# Mutating a helical minibinder against desulfoferrodoxin

The site on desulfoferrodoxin poses a mixed chemical problem. A target loop presents two acidic side chains and exposed backbone groups among small hydrophobic residues, with more nonpolar surface on the neighbouring strands. A binder has to cover the nonpolar patches while leaving the polar groups paired with either water or protein.

Target sequence: MEEQKFYVCKHCGNMVASIKDSGVKITCCGEPMTLLEPGTVEASVEKHVPAVTYENGVVNVEVGSVLHPMEAEHYIEWVFLKTENGGHRKILKSGDEPKASFCLGEDKPMAVYAYCNLHGLWMAKI

The starting binder has 74 residues and meets the site with two helices.

Starting sequence: FTLEAQIRYLQNVIEVIYEVLERKEREIIEAEAAGLLERVRKLEEYYRELQEELIEVQRKLIIVWIAYIRQQEA

A model of the two together, with the target as the first chain:
């Protein structure tokens, strides 16, 4: 299973998710984009590692067991579910609850990623 | 979430905390060798904060585990 990769441009904020990785670096604003690595920004683990359940074909996510703030200046921007056969992203806005649900058919959930605008990328294996 | 799901989540948080602590320990050594004194101070502060978080999460796991065992005995 190939890991899901996300990149960000430090200059303009462009963010991309990899679909197929050739090994060639992606550039933006004249520089290679920064690979987001889970858990590398110094912040509370319990507030950022996604809490995940999978029952009756539904993956429910809450970020985290101590719910993360969802304020204009500090919030979870999106949640991404990596499955055996694909990937699913749900966008969250400030003022939303830091939660997401994904309905799966015959697919298998593998990992959940969450991105905080201040504290970067976090993930939990399923 | 069920008590079983909470246990699995808290165990995962503990695992992630240990991984982060190990990584930060290496980063502290590297920053010290590079003479990056302010970075070292910030890393050490985070390390201590994360150790406190670990203790708190471990306490939560014990509480949830006891509740789970009692539920199974009923």
């Amino acid at each position: 299973m190939e890991e899901q990769k996300f990149y960000v441009c430090k200059h303009c904020g462009n963010m991309v998710a990899s679909i197929k990785d050739s090994g060639v670096k992606i550039t933006c604003c004249g520089e290679p984009m920064t690979l987001l690595e889970p858990g590398t920004v110094e912040a509370s683990v319990e507030k950022h590692v996604p809490a995940v359940t999978y029952e009756n074909g539904v993956v429910n996510v809450e970020v985290g067991s101590v719910l993360h703030p969802m304020e204009a200046e500090h919030y979870i921007e999106w949640v991404f579910l990596k499955t055996e056969n694909g990937g699913h992203r749900k966008i969250l806005k400030s003022g939303d609850e830091p939660k997401a649900s994904f309905c799966l058919g015959e697919d298998k959930p593998m990992a959940v990623y969450a991105y905080c605008n201040l504290h970067g990328l976090w993930m939990a294996k399923i | 979430f069920t008590l079983e799901a909470q246990i699995r989540y808290l165990q995962n948080v503990i695992e992630v905390i240990y991984e982060v602590l190990e990584r930060k320990e290496r980063e502290i050594i590297e920053a010290e060798a590079a003479g990056l004194l302010e970075r070292v101070r910030k890393l050490e502060e985070y390390y201590r904060e994360l150790q406190e978080e670990l203790i708190e999460v471990q306490r939560k796991l014990i509480i949830v585990w006891i509740a789970y065992i009692r539920q199974q005995e009923a």

Every structure and binding change here is a model's prediction, not a measurement. Each trial mutates the incumbent, the best design so far, and is judged against it. Mutations always refer to the binder.

## Trial 1: Y9W and Y46M

Binder Y9, in helix 1, hydrogen-bonds to the backbone of target E46, V49 and S65 and lies against V49, P50, A51 and S65. Binder Y46, in helix 2, rests on target E42 and A43 and hydrogen-bonds to the A43 backbone. Replacing both gives a large predicted loss.

The variant cannot be placed reliably on the target. Both tyrosine hydroxyls are gone, but the cost of each mutation cannot be separated.

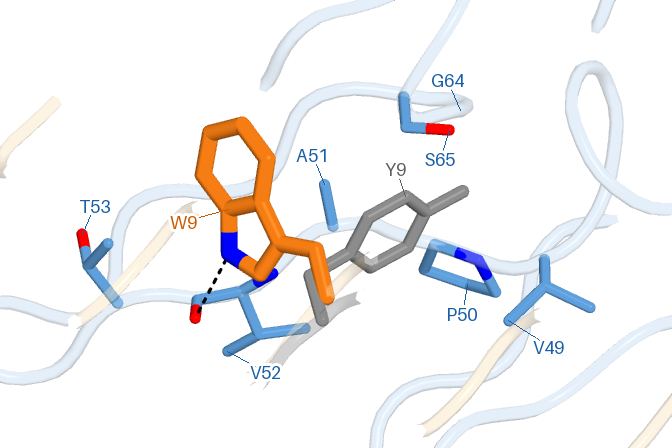
Y9W near target V49, P50, A51 and S65, with the old side chain gray, the new one orange and target residues blue. Here and below, any dashes link polar atoms that lie close in one sampled model; only those that persist from model to model count as bonds in the text.

## Trial 2: Y46Q

Glutamine replaces the binder ring that covers target E42 and A43. The variant is predicted to bind far more weakly, and no dependable bound arrangement emerges. Glutamine can still form hydrogen bonds, so the missing ingredient is probably the reach or broad, flat surface of tyrosine.

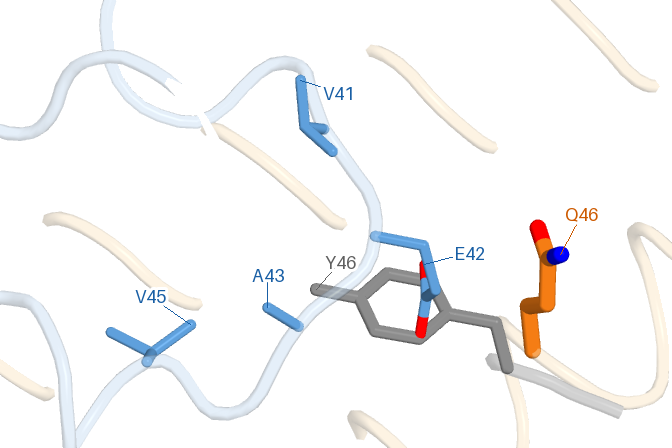
Y46Q beside target V41, E42, A43 and V45.

## Trial 3: V20D

Binder V20, in helix 1, only grazes target G39. Aspartate here produces a predicted loss.

D20 makes the same marginal contact, while binder K24 loses its hydrogen bond to the target T40 backbone, and binder V13 and V57 leave target E46. An unpaired carboxylate is probably costly beside an acidic loop.

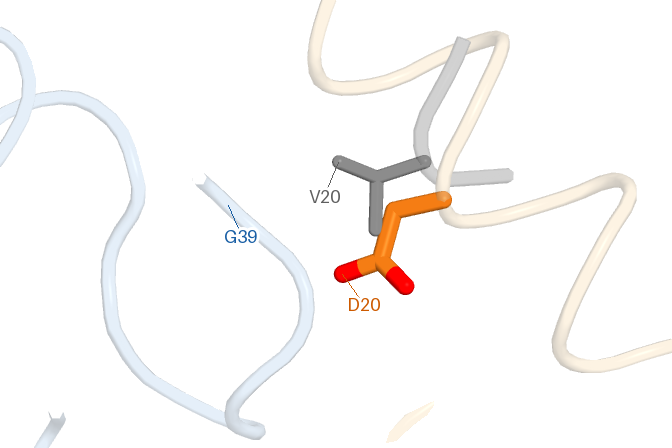
V20D next to target G39.

## Trial 4: Y46R

Arginine takes the place of the tyrosine on target E42 and A43. Binding is predicted to weaken.

R46 keeps both contacts and the A43 backbone hydrogen bond, and even adds a salt bridge to target E42. However, binder K24 loses its packing on E42 and its bond to target T40. A complementary charge apparently does not make up for the ring and the contacts around it.

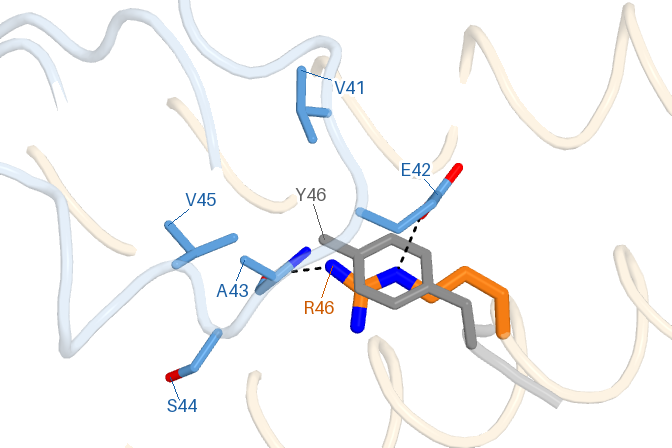
Y46R along the target loop from V41 to V45.

## Trial 5: F1A and V20I

F1, at the binder's N terminus, lies across target A51, T53 and E62, and V20 brushes target G39. The paired mutations bring a predicted loss.

A1 retains only a faint contact with target T53, while I20 reaches target W122. The bond from binder K24 to target T40 also disappears. The new packing may be too little to offset what is removed, though neither mutation is isolated.

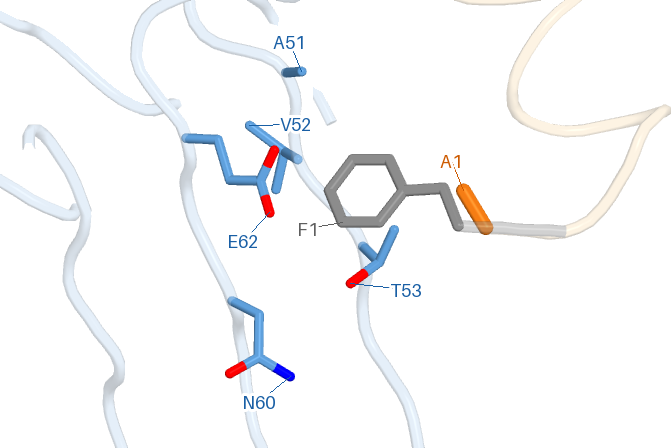
F1A near target A51, T53 and E62.

## Trial 6: V16M

Binder V16, in helix 1, sits against target V45 and V49. With methionine, the design is predicted to bind more tightly and becomes the incumbent.

M16 keeps both contacts and extends to target W122, while binder V13 and V20 settle onto target V49 and G39, respectively. In this background, the longer, flexible side chain plausibly covers more of the hydrophobic patch.

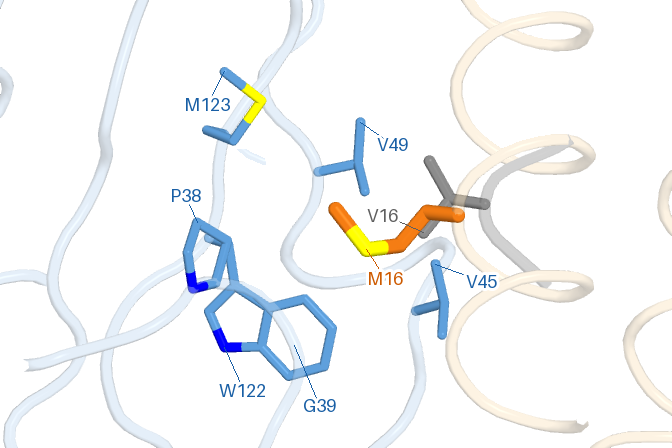
V16M among target V45, V49 and W122.

## Trial 7: T2N and R39H

Binder T2, in the N-terminal loop, makes a glancing contact with target E55, and R39, in helix 2, forms a salt bridge with target E42. The result is a large predicted loss.

N2 gains a hydrogen bond to target E55, but H39 has no persistent partner. Histidine is shorter than arginine and mostly neutral, so the broken salt bridge is a plausible cause, although R39H is not tested alone.

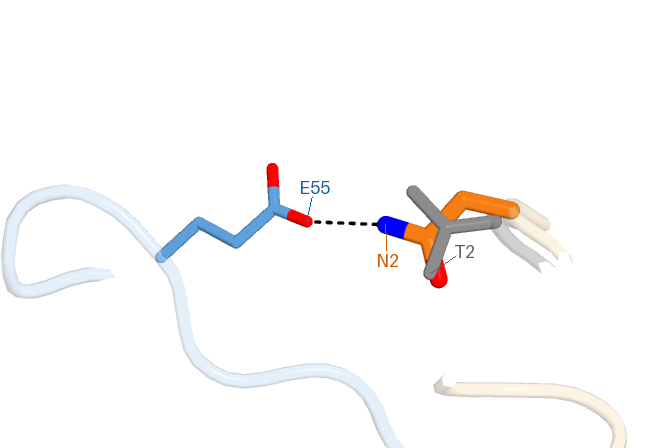
T2N next to target E55.

## Trial 8: Y9I and E56R

In the incumbent, binder Y9 bonds to the backbone of target E46 and S65 and covers V49, P50, A51 and S65. Binder E56, in helix 2, has no stable contact. Together the mutations yield a predicted gain, and both are carried forward.

I9 touches only target A51, R56 just reaches target E46, and binder E53 gains packing against that glutamate. Reversing a negative charge near the acidic loop may help, but the gain belongs to the pair and comes despite the lost hydrogen bonds.

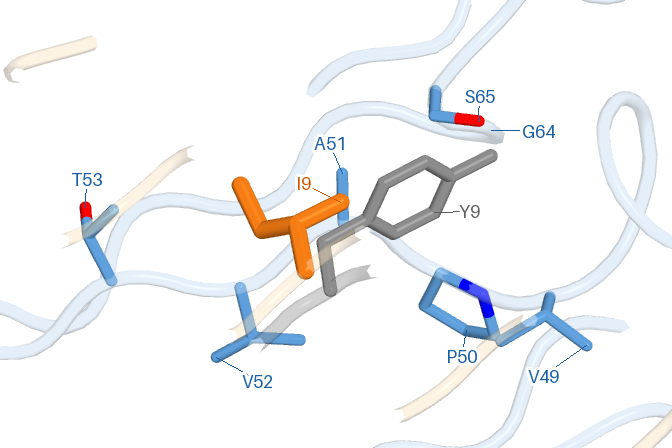
Y9I near target V49, P50, A51 and S65.

## Trial 9: I9L and R23E

In helix 1, binder I9 contacts target A51, and R23 leans on target T40. This variant is predicted to bind more weakly.

L9 touches both A51 and V52 of the target, whereas E23 disengages. Losing the T40 contact and adding negative charge near the loop could explain the result, but a cost from leucine cannot be excluded.

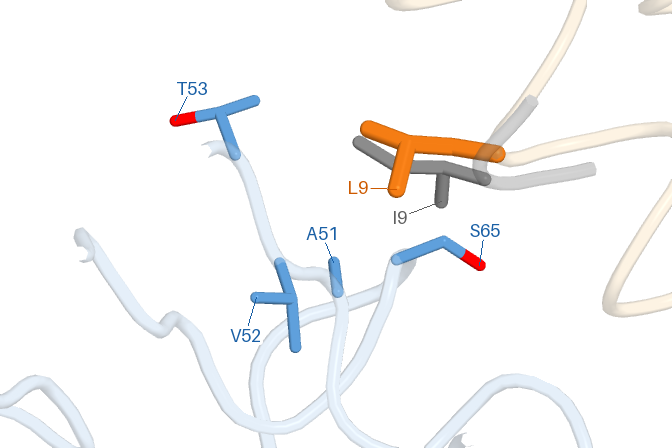
I9L beside target A51, V52, T53 and S65.

## Trial 10: E27N

Binder E27, in helix 1, lies close to the like charge of target E42. Neutral asparagine leaves predicted binding essentially unchanged, and the incumbent stays.

N27 removes the charge pairing and forms no lasting contact of its own. The original repulsion is probably weak, perhaps because water screens it.

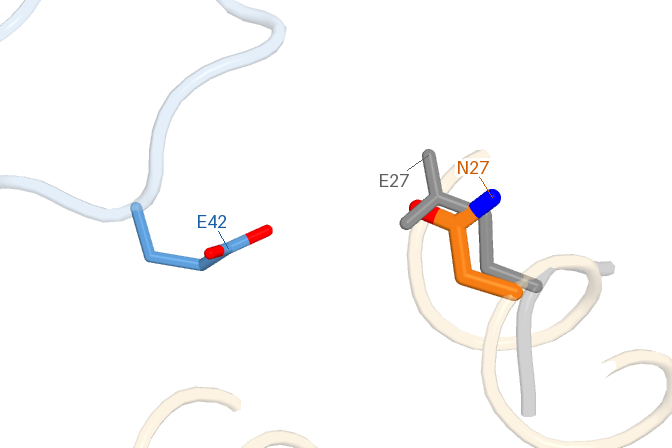
E27N near target E42.

## Trial 11: Y46E

Glutamate replaces the binder tyrosine that covers target E42 and A43 and bonds to the A43 backbone. A predicted loss follows.

The new side chain still touches target E42, now as a like charge, and gives up A43. Binder K24 again loses its bond to target T40. Repulsion may contribute, but the predicted losses with neutral and positive replacements point to the missing ring as the common cause.

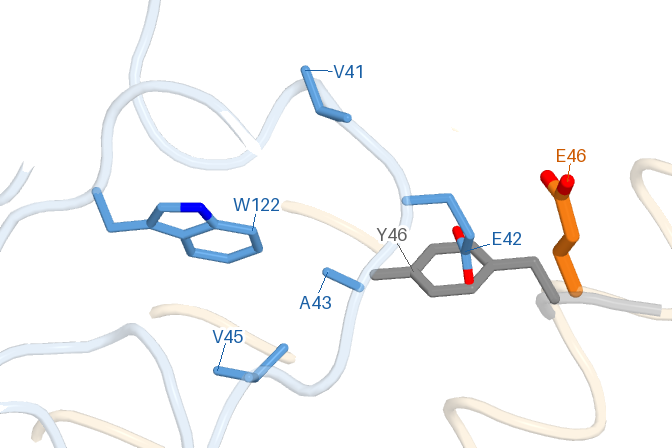
Y46E with target E42, A43, V45 and W122.

## Trial 12: F1A and V20I

This pair returns on an incumbent carrying I9, M16 and R56, where binder F1 covers target A51, T53 and E62 and V20 rests on target G39. Predicted binding is about level, and neither mutation is kept.

As before, A1 skims target T53 and I20 meets target W122. The contacts do not explain the difference from trial 5, which suggests that the surrounding sequence matters.

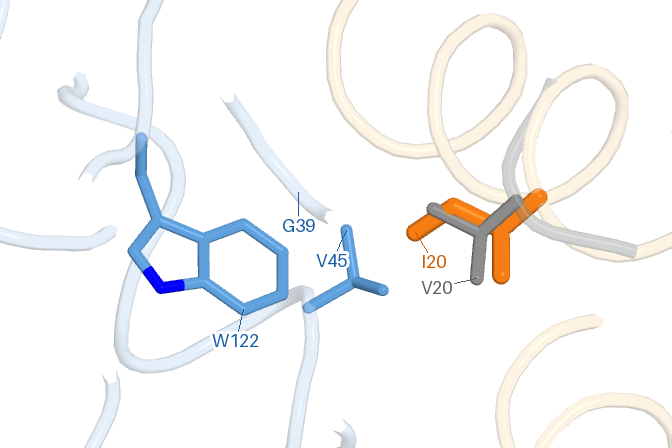
V20I among target G39, V45 and W122.

## Trial 13: Y46E and R59E

Binder Y46 engages target E42 and A43, while R59, farther along helix 2, has no regular partner. With glutamate at both positions, the design is predicted to bind more weakly.

Binder residue 46 loses target A43 and sets its charge against E42, and binder E59 stays unengaged. The resemblance to trial 11 suggests that Y46E is enough to account for the loss.

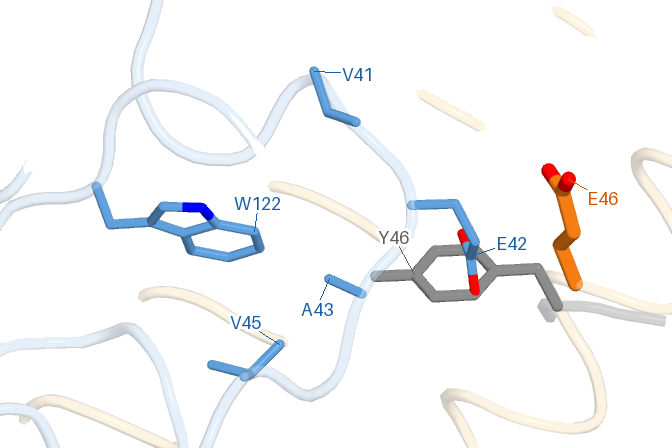
Y46E beside target V41, E42 and A43.

## Trial 14: L10V

Binder L10, in helix 1, lightly touches target S65. Shortening it to valine makes no appreciable difference to predicted binding, so the incumbent is retained.

V10 has no consistent contact, and binder E53 loses its hydrogen bond to target S44. Neither interaction appears decisive here.

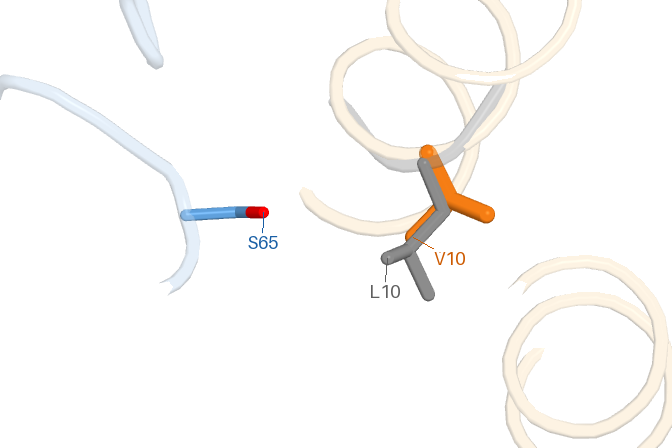
L10V next to target S65.

## Trial 15: K24T and Y46E

Binder K24, in helix 1, bonds to the target T40 backbone and lies along target E42, forming a salt bridge with it. Binder Y46 covers target E42 and A43 from the other helix. Mutating both causes a predicted loss.

T24 falls out of contact, the new glutamate faces target E42, and binder R39 loses its salt bridge too. Because Y46E is already unfavourable alone, the added cost of K24T is unclear.

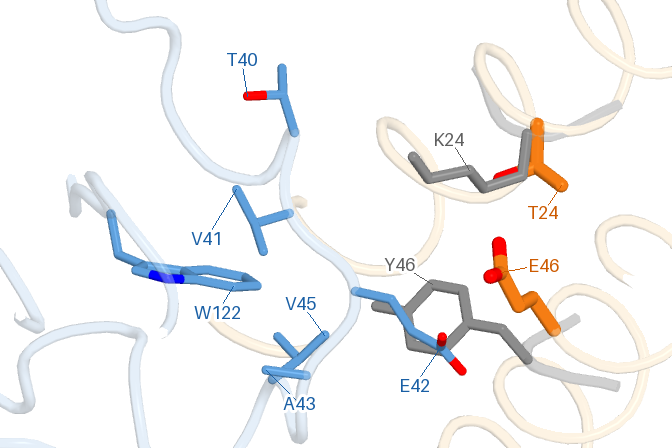
Y46E and K24T around target T40, E42 and A43.

## Trial 16: I9Y and K24I

Binder I9, which touches target A51, reverts to tyrosine, and isoleucine replaces the lysine that holds target T40 and E42. The predicted loss is large.

Y9 recovers its broad packing and its backbone bonds to target E46 and S65, but I24 makes no sustained contact. Isoleucine can supply neither a salt bridge nor a side-chain hydrogen bond, which probably matters. The reversion also undoes part of trial 8 and may share the responsibility.

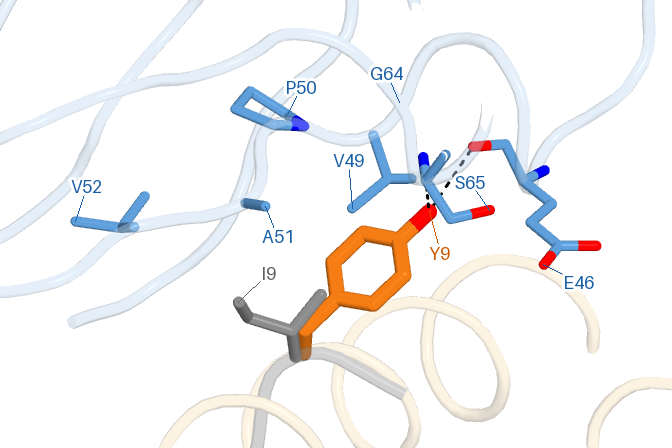
I9Y near target E46, V49, P50, A51 and S65.

## Trial 17: E27H and Y46A

Binder E27 sits near the charge of target E42, and Y46 lies over target E42 and A43. The double mutant is predicted to bind much more weakly.

H27 finds no partner, and A46 scarcely reaches target E42. Binder K24 loses its backbone bond and R39 its salt bridge. Since position 27 tolerates asparagine, removal of the ring is the likelier cause, although histidine is not tested separately.

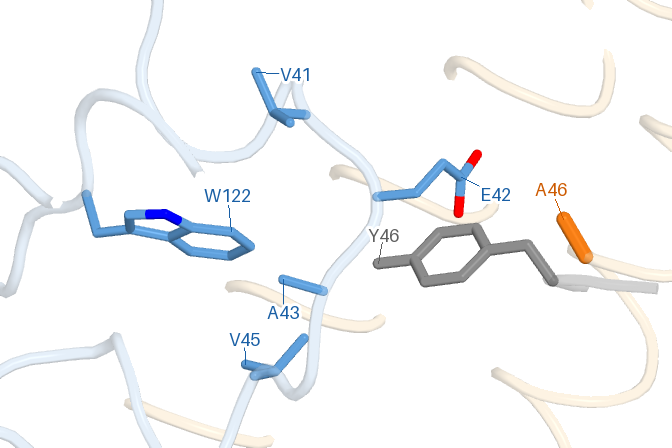
Y46A with target V41, E42, A43 and V45.

## Trial 18: L50F

Binder L50, one helical turn from Y46, rests against target V45. Enlarging it to phenylalanine leads to a large predicted loss.

F50 touches target E42 as well as V45, but the bond from binder K24 to target T40 and the salt bridge from binder R39 to target E42 both vanish. The bulky ring probably crowds the loop and disturbs its polar partners.

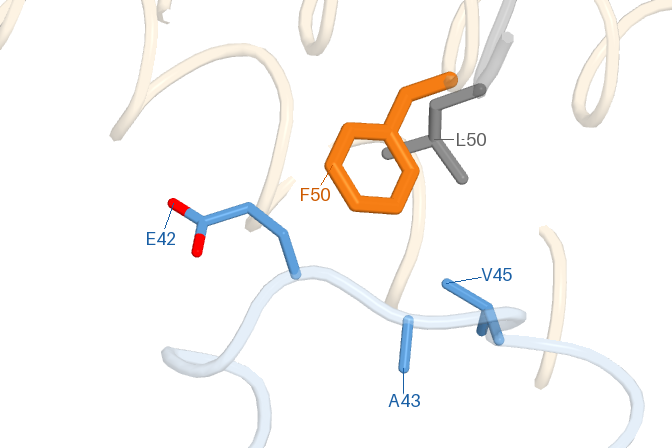
L50F beside target E42, A43 and V45.

## Trial 19: F1A and M16V

Binder F1 covers target A51, T53 and E62. In this incumbent, M16 contacts target V45 and V49 but no longer W122. Shortening both side chains gives a predicted gain, and the variant becomes the incumbent.

V16 keeps both target valines, while A1 only grazes target T53. Without the W122 contact, methionine's length may offer little in return for its flexibility. The contacts do not otherwise explain the gain, and neither mutation can be credited alone.

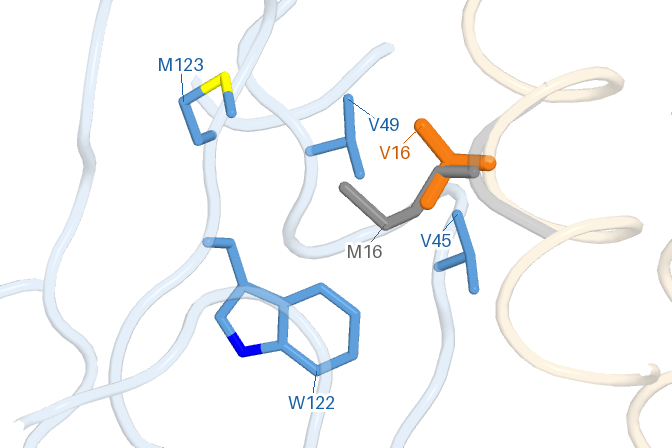
M16V among target V45, V49, W122 and M123.

## The final design

The design from trial 19 is the best overall and is predicted to bind far more tightly than the start. It carries F1A, Y9I and E56R, with position 16 back at valine. In its modelled complex, binder R56 forms a salt bridge with target E46.

Final sequence: ATLEAQIRILQNVIEVIYEVLERKEREIIEAEAAGLLERVRKLEEYYRELQEELIRVQRKLIIVWIAYIRQQEA

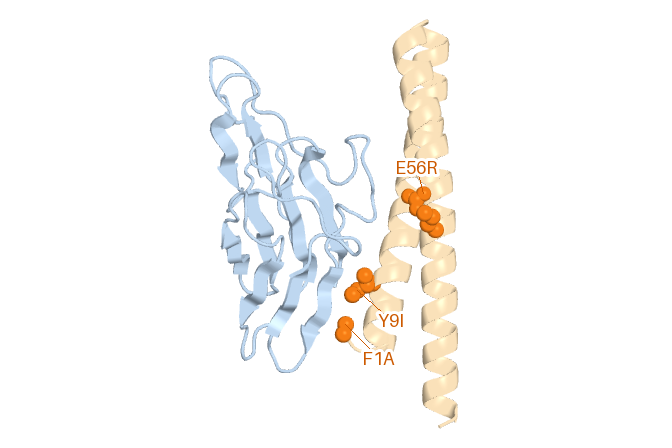
The final complex, with the target pale blue, the binder pale orange and the side chains that differ from the start as orange spheres.

## What this target wants from a binder

The predictions favour tyrosine at binder position 46, where it covers target E42 and A43 and bonds to the loop backbone. Every variant that replaces it shows a predicted loss. They also favour long, positive side chains around the two target glutamates: binder K24 and R39 at E42, and binder R56 and K60 at E46. Binder R23, K24 and E53 add hydrogen bonds to the loop backbone. Support for these charged positions is less direct, since it comes from modelled contacts and paired mutations.

Moderately sized aliphatic residues suit the remaining surface, with binder I9 on target A51, binder V16, I17 and L50 around target V45, and binder V13 and V57 against target E46. Position 16 accepts valine or methionine depending on context, and the best design needs no aromatic ring at position 1 or 9. Positions 10 and 27 tolerate valine and asparagine, respectively.

The predictions disfavour acidic residues at binder positions 20 and 46, phenylalanine at 50, and the tested combinations that remove R23, K24 or R39. They favour preserving the binder's hold on the target loop from T40 to A43 over adding contacts at its expense.